Engineer: The target is a bacterial DUF2255 family protein: MSTWTADELTRIGPAEEMEVAFLREDDSLGKPRTVWVVRDGDDLYLRSVYGRTSAWFRGATRRHAGHIRAGGVSKDVTFVEVAPDGPLADELDAEYRRKYKRFAESIVESETTGKAREATVRLEPR

The starting nanobody, numbered sequentially along its chain, is: QVQLVESGGGLVQPGGSLRLSCAASGFTFGDYDMNWVRQPPGKGLEWVSGIDIDDNETTYADSVEGRFTIIRDNDKKMVYLQMTSLKTEDTAVYYCARYPTTPKRLDDDHEGQGTQVTVSS

The predicted pose of the binder on its target:
């Protein structure tokens, strides 16, 4: 089991955006997408505002593997889906509201919908 | 100014085929994942298919998989939906849509005016 280092979390957590790329069927990396990222404890999470049918969420869950770049950190990762309800989901809602509070309320709330909760992954370093 | 213009809809019998087109202008087409969504009579919007910016990877709703094909042509800035084996439940207004990947660009969502597909005897 791989975990993020304290230095990686300190650099990635405050980064406004993350570039994420997904492994293709031939094991090459696709072109990166820009997404939002939140830190909860020692873990990092992504959500898709368009839910499970978004192209990037489907890309992330096709092979469950890819690469991220944020805060000057580049890392291979696995994507692990997490439950859309419960204490973790509520904590992630709160973290999106805190980290991105400078944006309009409607923009930030797009990450806290049931649709976004259902399209949530934890990033695990490889 | 952003425009998405759908065309190619019409009346078709069950089992028939149609090809929908979407002409895009006013934005950098290659920066966006593109989608087809539909609105059946008296119902809300339903996602149909998506194609991403990378390698033209495609995804489909279960109800259309195997019957519909989404295609993108970046040179012509076009998205197509090839529909075959049409069923009466495919009757809907079909919209081409672009969706950003980051919430800070969420107000950049755009759908066209739609094209009507009617499948009936």
């Amino acid at each position: 089991m791989s975990t993020w280092t304290a230095d990686e979390l300190t650099r990635i957590g405050p980064a406004e955006e993350m570039e994420v790329a997904f492994l293709r069927e031939d094991d090459s990396l696709g072109k990166p997408r820009t997404v939002w990222v939140v830190r909860d404890g020692d873990d990092l999470y992504l959500r898709s505002v368009y839910g499970r049918t978004s192209a990037w969420f489907r890309g992330a869950t096709r092979r469950h593997a890819g690469h991220i770049r944020a805060g000057g950190v580049s890392k291979d990762v696995t994507f692990v889906e997490v439950a859309p309800d419960g204490p973790l989901a509520d904590e992630l809602d709160a973290e999106y509201r805190r980290k991105y509070k400078r944006f309009a309320e409607s923009i930030v709330e797009s990450e806290t919908t049931g649709k976004a909760r259902e399209a949530t992954v934890r990033l695990e370093p490889r | 100014q952003v425009q998405l213009v759908e065309s190619g809809g019409g009346l078709v019998q069950p089992g028939g085929s149609l090809r929908l087109s979407c002409a895009a202008s006013g934005f950098t087409f290659g920066d966006y994942d593109m989608n087809w969504v539909r609105q059946p009579p008296g119902k809300g919007l339903e996602w149909v298919s998506g194609i991403d910016i990378d390698d033209n990877e495609t995804t489909y709703a279960d109800s259309v998989e195997g019957r519909f094909t989404i295609i993108r042509d970046n040179d012509k800035k076009m998205v197509y939906l090839q529909m075959t084996s049409l069923k009466t439940e495919d009757t809907a207004v079909y919209y081409c849509a672009r969706y950003p990947t980051t919430p800070k660009r969420l107000d950049d969502d755009h759908e066209g005016q739609g094209t009507q597909v009617t499948v009936s005897s």

What is the site like?

Analyst: The target offers basic Arg24, Lys31, Arg33, Arg58 and Arg62, acidic Glu16 and Glu17, and nonpolar surface at Trp36, Tyr50, Ala55 and Ile107. All structures and binding effects here come from prediction, not laboratory measurement.

Engineer: Categorise the first step, T101L+T102P+P103R in the binder's CDR3 loop: affinity-enhancing, affinity-reducing or affinity-neutral.

Analyst: The start has no reliable pose, so its residues' contacts are unknown. The prediction is affinity-reducing. The variant cannot be placed either, though shifting a proline may reshape the loop.

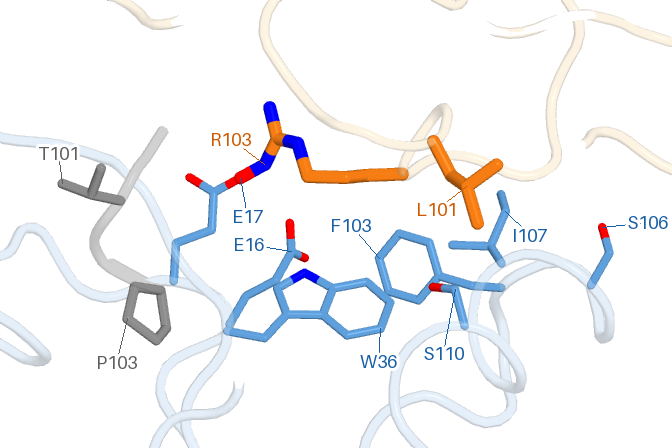
P103R and T101L near target Glu17, Trp36 and Ile107, with old side chains gray, new ones orange and target residues blue. Throughout, dashed lines are the polar contacts of just the one model drawn; the text goes by what most predictions agree on, which may be fewer bonds.

Engineer: Would ordering T102Y+P103L give me a better binder than I have now?

Analyst: No, a worse one is predicted. Both side chains grow and a proline's backbone restraint disappears, but no dependable contacts tell us which matters.

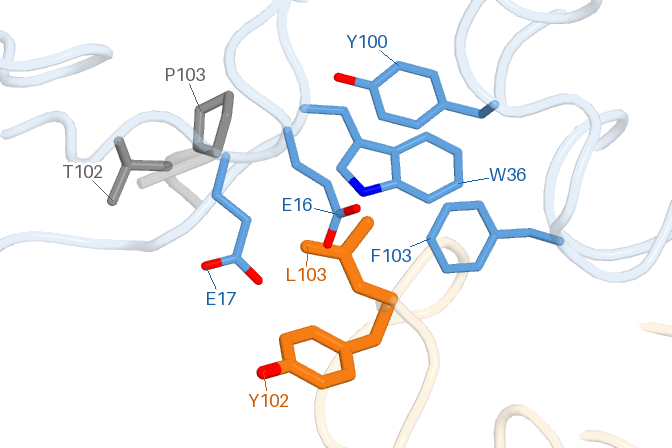
P103L and T102Y near target Glu17, Trp36 and Phe103.

Engineer: Can I53S+K104F out-bind the running best?

Analyst: No, it is expected to fall short. CDR2 loses a hydrophobic side chain and CDR3 trades a positive charge for a ring, with the pose still unresolved.

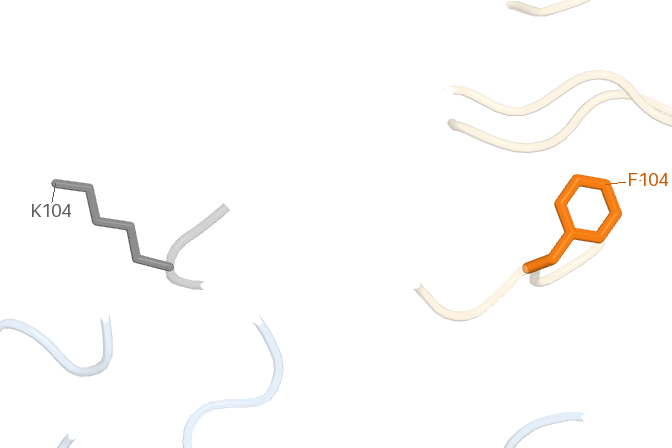
K104F, with no target residue close enough to draw.

Engineer: Would dropping D54F+P100D from the panel mean missing a better binder?

Analyst: No, drop it; predicted binding declines. CDR2 loses an acid and CDR3 gains one in place of proline, but their partners are unknown.

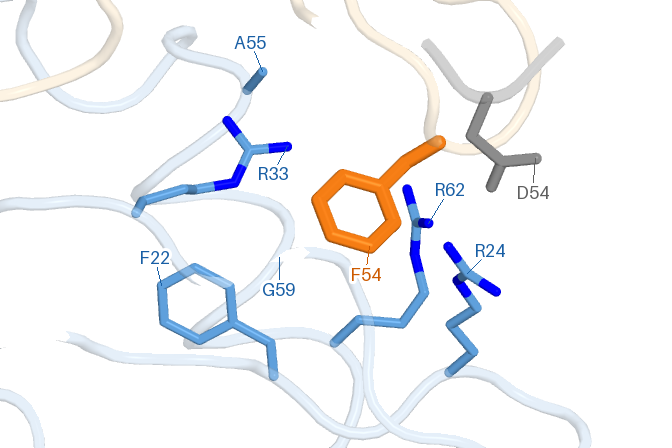
D54F near target Phe22, Arg24 and Arg33.

Engineer: How would you categorise T102D+K104Y+D109E?

Analyst: Affinity-reducing, as modelled. CDR3 becomes more negative, which might suit the target's acidic residues poorly, though no trustworthy pose supports that.

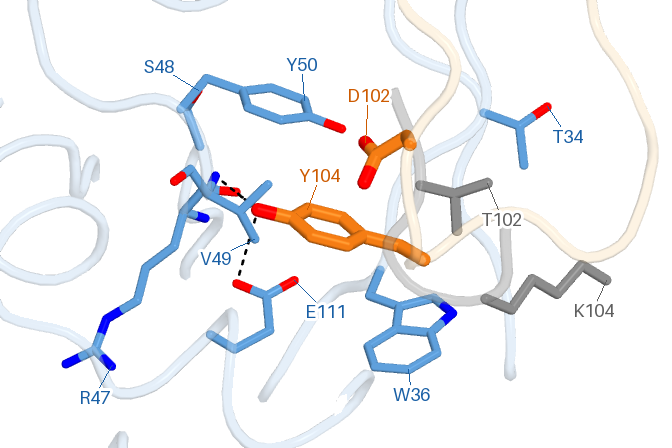
K104Y and T102D near target Thr34, Trp36 and Glu111.

Engineer: Would D55Y+Y99V+K104I give me a better binder?

Analyst: No, a worse one, by prediction. Two charges give way to hydrophobic groups and a tyrosine shrinks to valine. The structure is too uncertain to supply a cause.

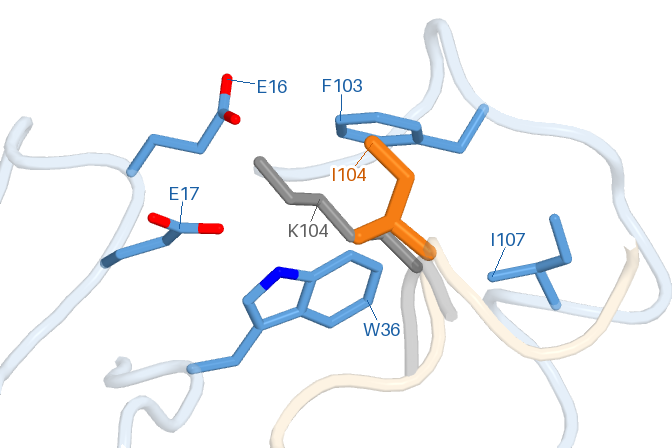
K104I near target Glu16, Glu17 and Trp36.

Engineer: Can Y99L+T101Y beat the running best?

Analyst: No, its computed binding falls short. The pair effectively moves an aromatic ring two places along CDR3, without settling the nanobody onto the target.

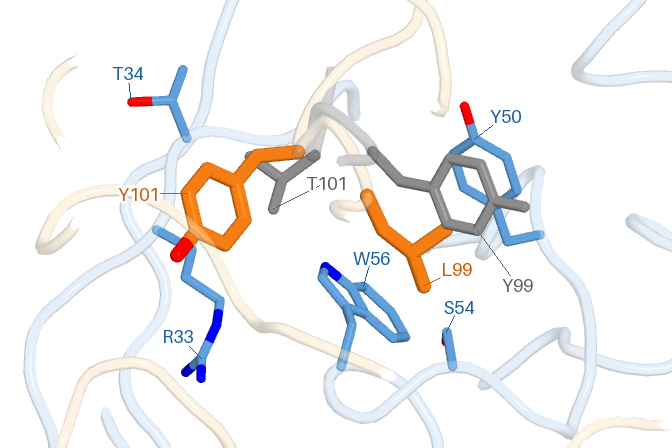
T101Y and Y99L near target Arg33, Tyr50 and Trp56.

Engineer: If I skip D54E+T101S, do I miss a better binder?

Analyst: No, binding is predicted to decline. Both mutations are conservative, lengthening an acid and removing a methyl group, and there are no firm contacts to explain the loss.

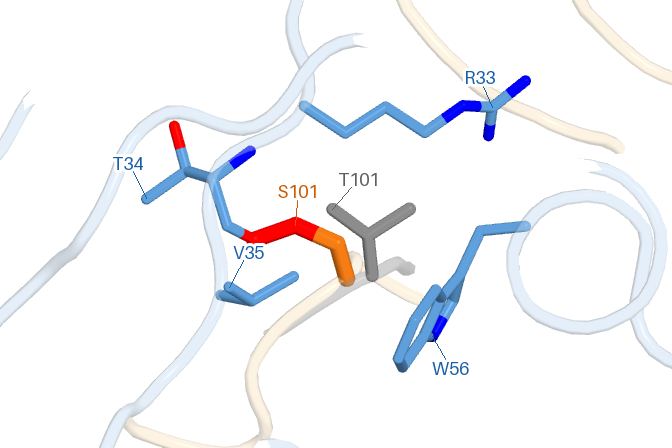
T101S near target Arg33, Thr34 and Val35.

Engineer: Which category fits P103W+D109L?

Analyst: Affinity-reducing, in the prediction. Making CDR3 bulkier and more hydrophobic in this way yields no convincing pose.

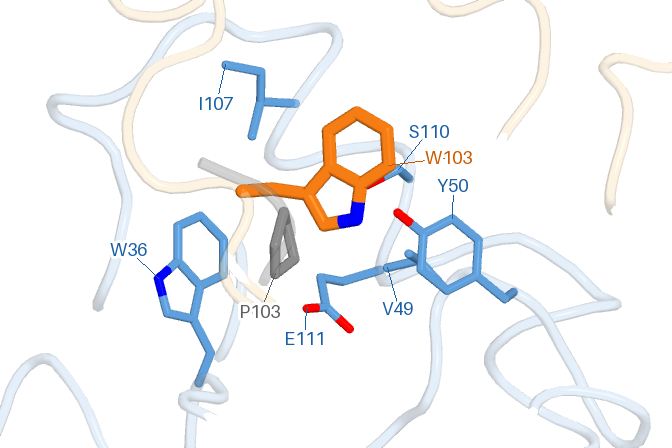
P103W near target Trp36, Val49 and Tyr50.

Engineer: Would ordering T58Y+K104E get me a better binder?

Analyst: No, an equivalent one is predicted, so the start remains the running best. Neither design docks reliably, so the tie says little about the added ring or the charge reversal.

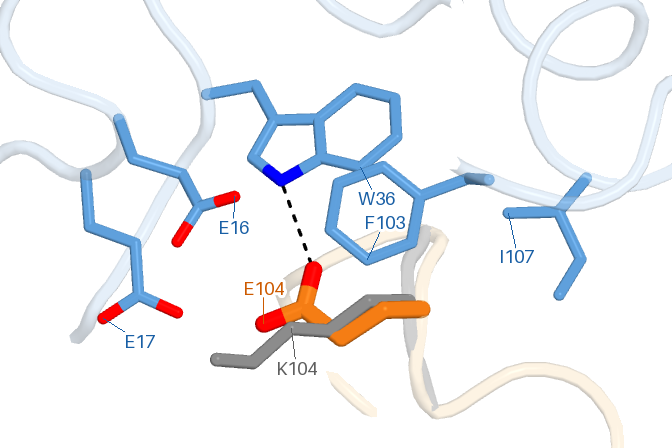
K104E near target Glu16, Glu17 and Trp36.

Engineer: Can D54Y+T101Y out-bind the running best?

Analyst: No, it is modelled as falling short. Tyrosines often serve antibody interfaces well, but these two leave the placement uncertain.

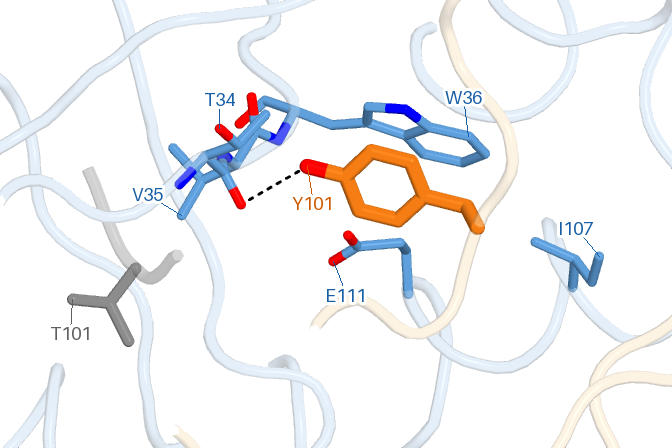
T101Y near target Thr34, Val35 and Trp36.

Engineer: Would leaving out G30D+D109I mean missing a better binder?

Analyst: Binder Gly30 in CDR1 and Asp109 in CDR3 have no assignable contacts beforehand. Yes, keep it; predicted binding is far better, and it becomes the running best. A credible pose appears, with Asp30 grazing target Lys31 and Ile109 brushing target Tyr50. Such light contacts hardly explain so large a gain. Replacing glycine may steady CDR1, or removing an acid may ease repulsion within CDR3, but neither mutation is tested alone.

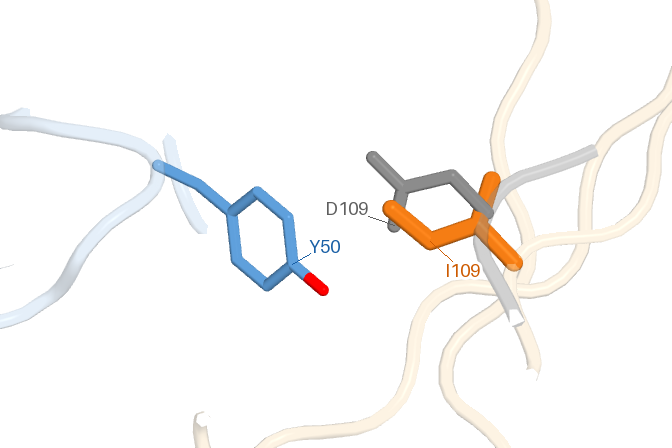
D109I near target Tyr50.

Engineer: On that background, categorise D33L+E57A+L106I.

Analyst: Binder Asp33 in CDR1 lightly touches target Arg33, Ala55 and Trp56. Binder Glu57 in CDR2 lies against target Gly59 and forms salt bridges with Arg58 and Arg62, while binder Leu106 rests on target Tyr50 and Ile107. The set is predicted to be affinity-enhancing and carries forward.

Leu33 now sits against target Tyr50 and Trp56, Ala57 keeps contact with target Arg58, and Ile106 only skims target Val49, Tyr50, Ile107 and Ser110. Binder Asp54 loses its contact with target Gly30. Setting leucine against aromatic rings plausibly outweighs the lost salt bridges, though the three effects cannot be separated.

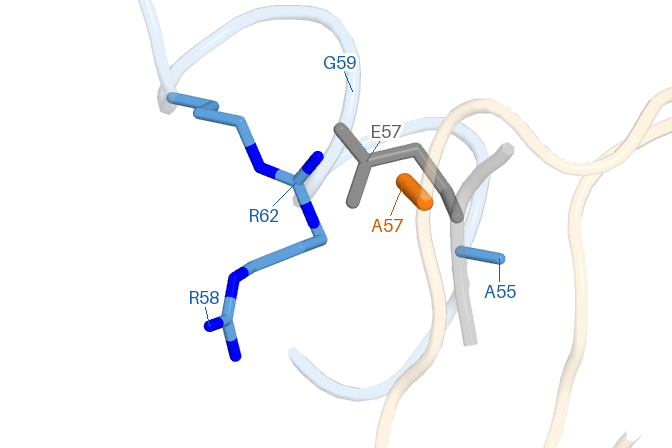
E57A near target Ala55, Arg58, Gly59 and Arg62.

Engineer: Would ordering D31E+D52F improve on what I have now?

Analyst: Binder Asp31 forms a salt bridge with target Lys31, and binder Asp52 forms one with target Arg33 while touching Ala55. No, a far worse binder is predicted, with no dependable pose. Phenylalanine cannot replace an acid's charge pairing, and the longer glutamate may misplace its own charge.

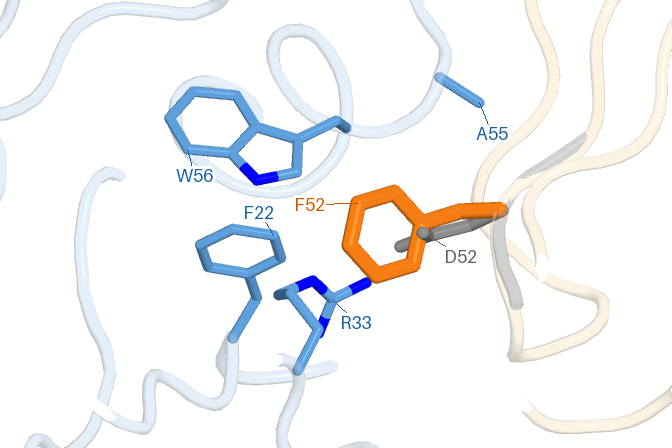
D52F near target Phe22, Arg33, Ala55 and Trp56.

Engineer: Can A57I+I106L out-bind the running best?

Analyst: Binder Ala57 contacts target Arg58, and Ile106 skims the patch around target Tyr50 and Ile107. Yes, it can, according to the prediction, and it becomes the running best.

Ile57 spreads across target Ala55, Arg58 and Gly59, and the restored Leu106 nestles against target Tyr50 and Ile107. Elsewhere, binder Thr59 gains contact with target Ala55, while target Glu17 gains a hydrogen bond from binder Thr102 and packing from Lys104. Binder Leu33 loses target Trp56, and binder Asp54 loses a hydrogen bond to the backbone of target Lys31. Fuller nonpolar packing at either or both mutated positions probably accounts for the gain.

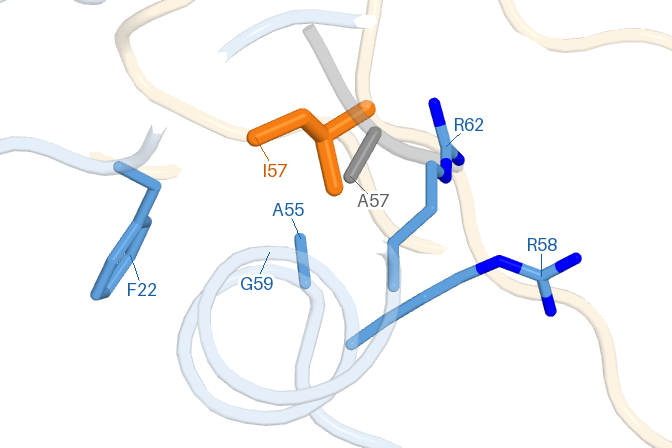
A57I near target Ala55, Arg58 and Gly59.

Engineer: Would dropping D54Y+T101Y+L106G cost me a better binder?

Analyst: Binder Asp54 pairs with target Arg24, Thr101 leans on target Arg33 and hydrogen-bonds to the backbone of target Thr34, and Leu106 covers target Tyr50 and Ile107. No, drop it; computed binding declines sharply and the pose becomes unreliable. A lost salt bridge, a crowding ring and the removal of leucine's packing could each contribute.

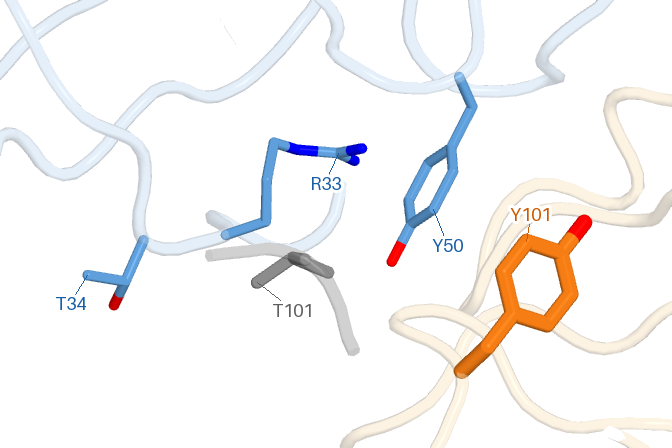
T101Y near target Arg33, Thr34 and Tyr50.

Engineer: Categorise D52G+D54G.

Analyst: These CDR2 aspartates form salt bridges with target Arg33 and Arg24 respectively, and Asp52 also touches target Ala55. The prediction is strongly affinity-reducing, with no clear placement left. The likely cause is losing both charge pairs, although two glycines may also loosen the loop.

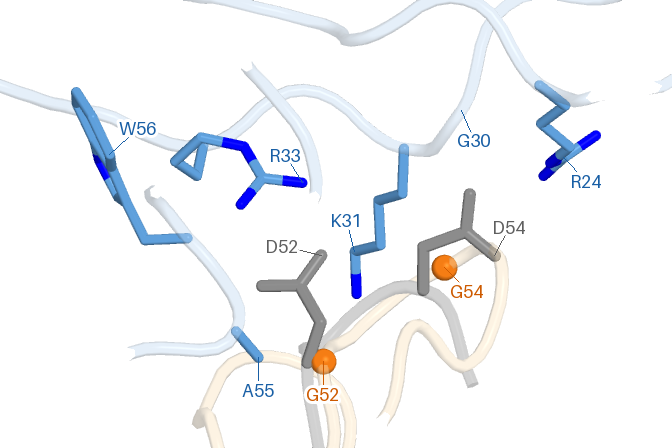
D52G and D54G near target Arg24, Lys31, Arg33 and Ala55.

Engineer: Would I51Y+D52E+K104Y give me a better binder?

Analyst: Binder Ile51 just reaches target Ala55, and Asp52 pairs with target Arg33. Binder Lys104 bridges to target Glu16 and Glu17 while lying along Trp36 and Phe103. No, expect a far worse binder, whose contacts cannot be assigned. Tyrosine lacks lysine's charge, glutamate may be too long, and a ring at position 51 may disturb CDR2; any could be responsible.

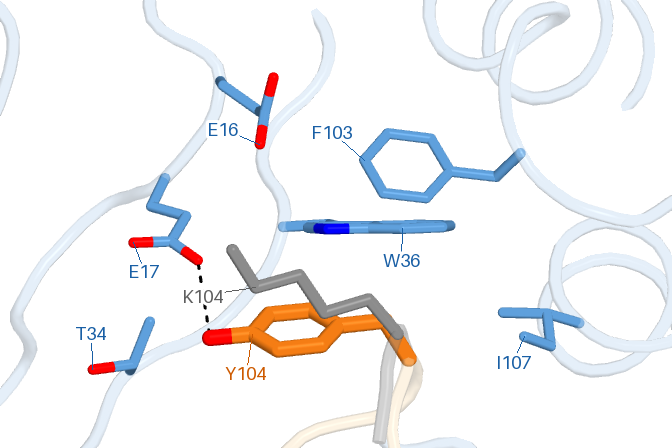
K104Y near target Glu16, Glu17, Trp36 and Phe103.

Engineer: Which design is best overall?

Analyst: The one carrying G30D+D33L+E57I+D109I, which has a confidently modelled interface and is predicted to bind far better than the start: QVQLVESGGGLVQPGGSLRLSCAASGFTFDDYLMNWVRQPPGKGLEWVSGIDIDDNITTYADSVEGRFTIIRDNDKKMVYLQMTSLKTEDTAVYYCARYPTTPKRLDDIHEGQGTQVTVSS

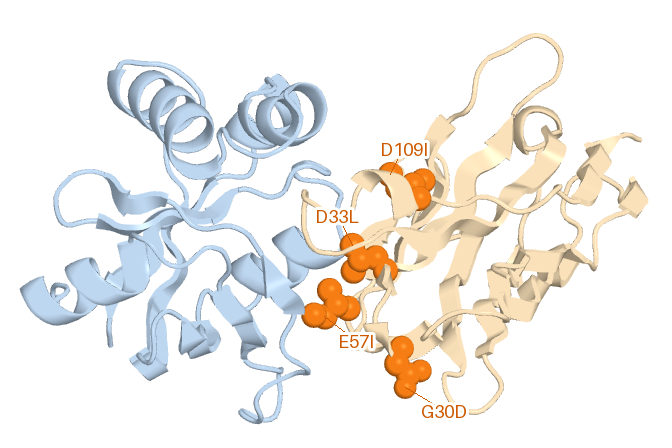
The whole final complex, with the target pale blue, the binder pale orange and side chains that differ from the start as orange spheres.

Engineer: What does this target want from a binder?

Analyst: The predictions favor short acids at binder positions 31, 52 and 54, facing target Lys31, Arg33 and Arg24, and lysine at 104, facing target Glu16 and Glu17. They favor aliphatic packing alongside those charges: binder Leu33 and Leu106 join Tyr99 around target Tyr50, while binder Ile57 covers the target helix at Ala55, Arg58 and Gly59. Binder Asp30 and Ile109 are favored as a pair, with Asp30 ultimately making a backbone hydrogen bond to target Lys31.

They also favor keeping the compact prolines and threonines at binder positions 100 to 103, which fit against target Tyr50, Thr34, Glu17 and Trp36. They disfavor bulky replacements in that stretch and changes to the aspartates at 52 and 54. Every step combines mutations, so these preferences are firmer for the groups than for any single residue.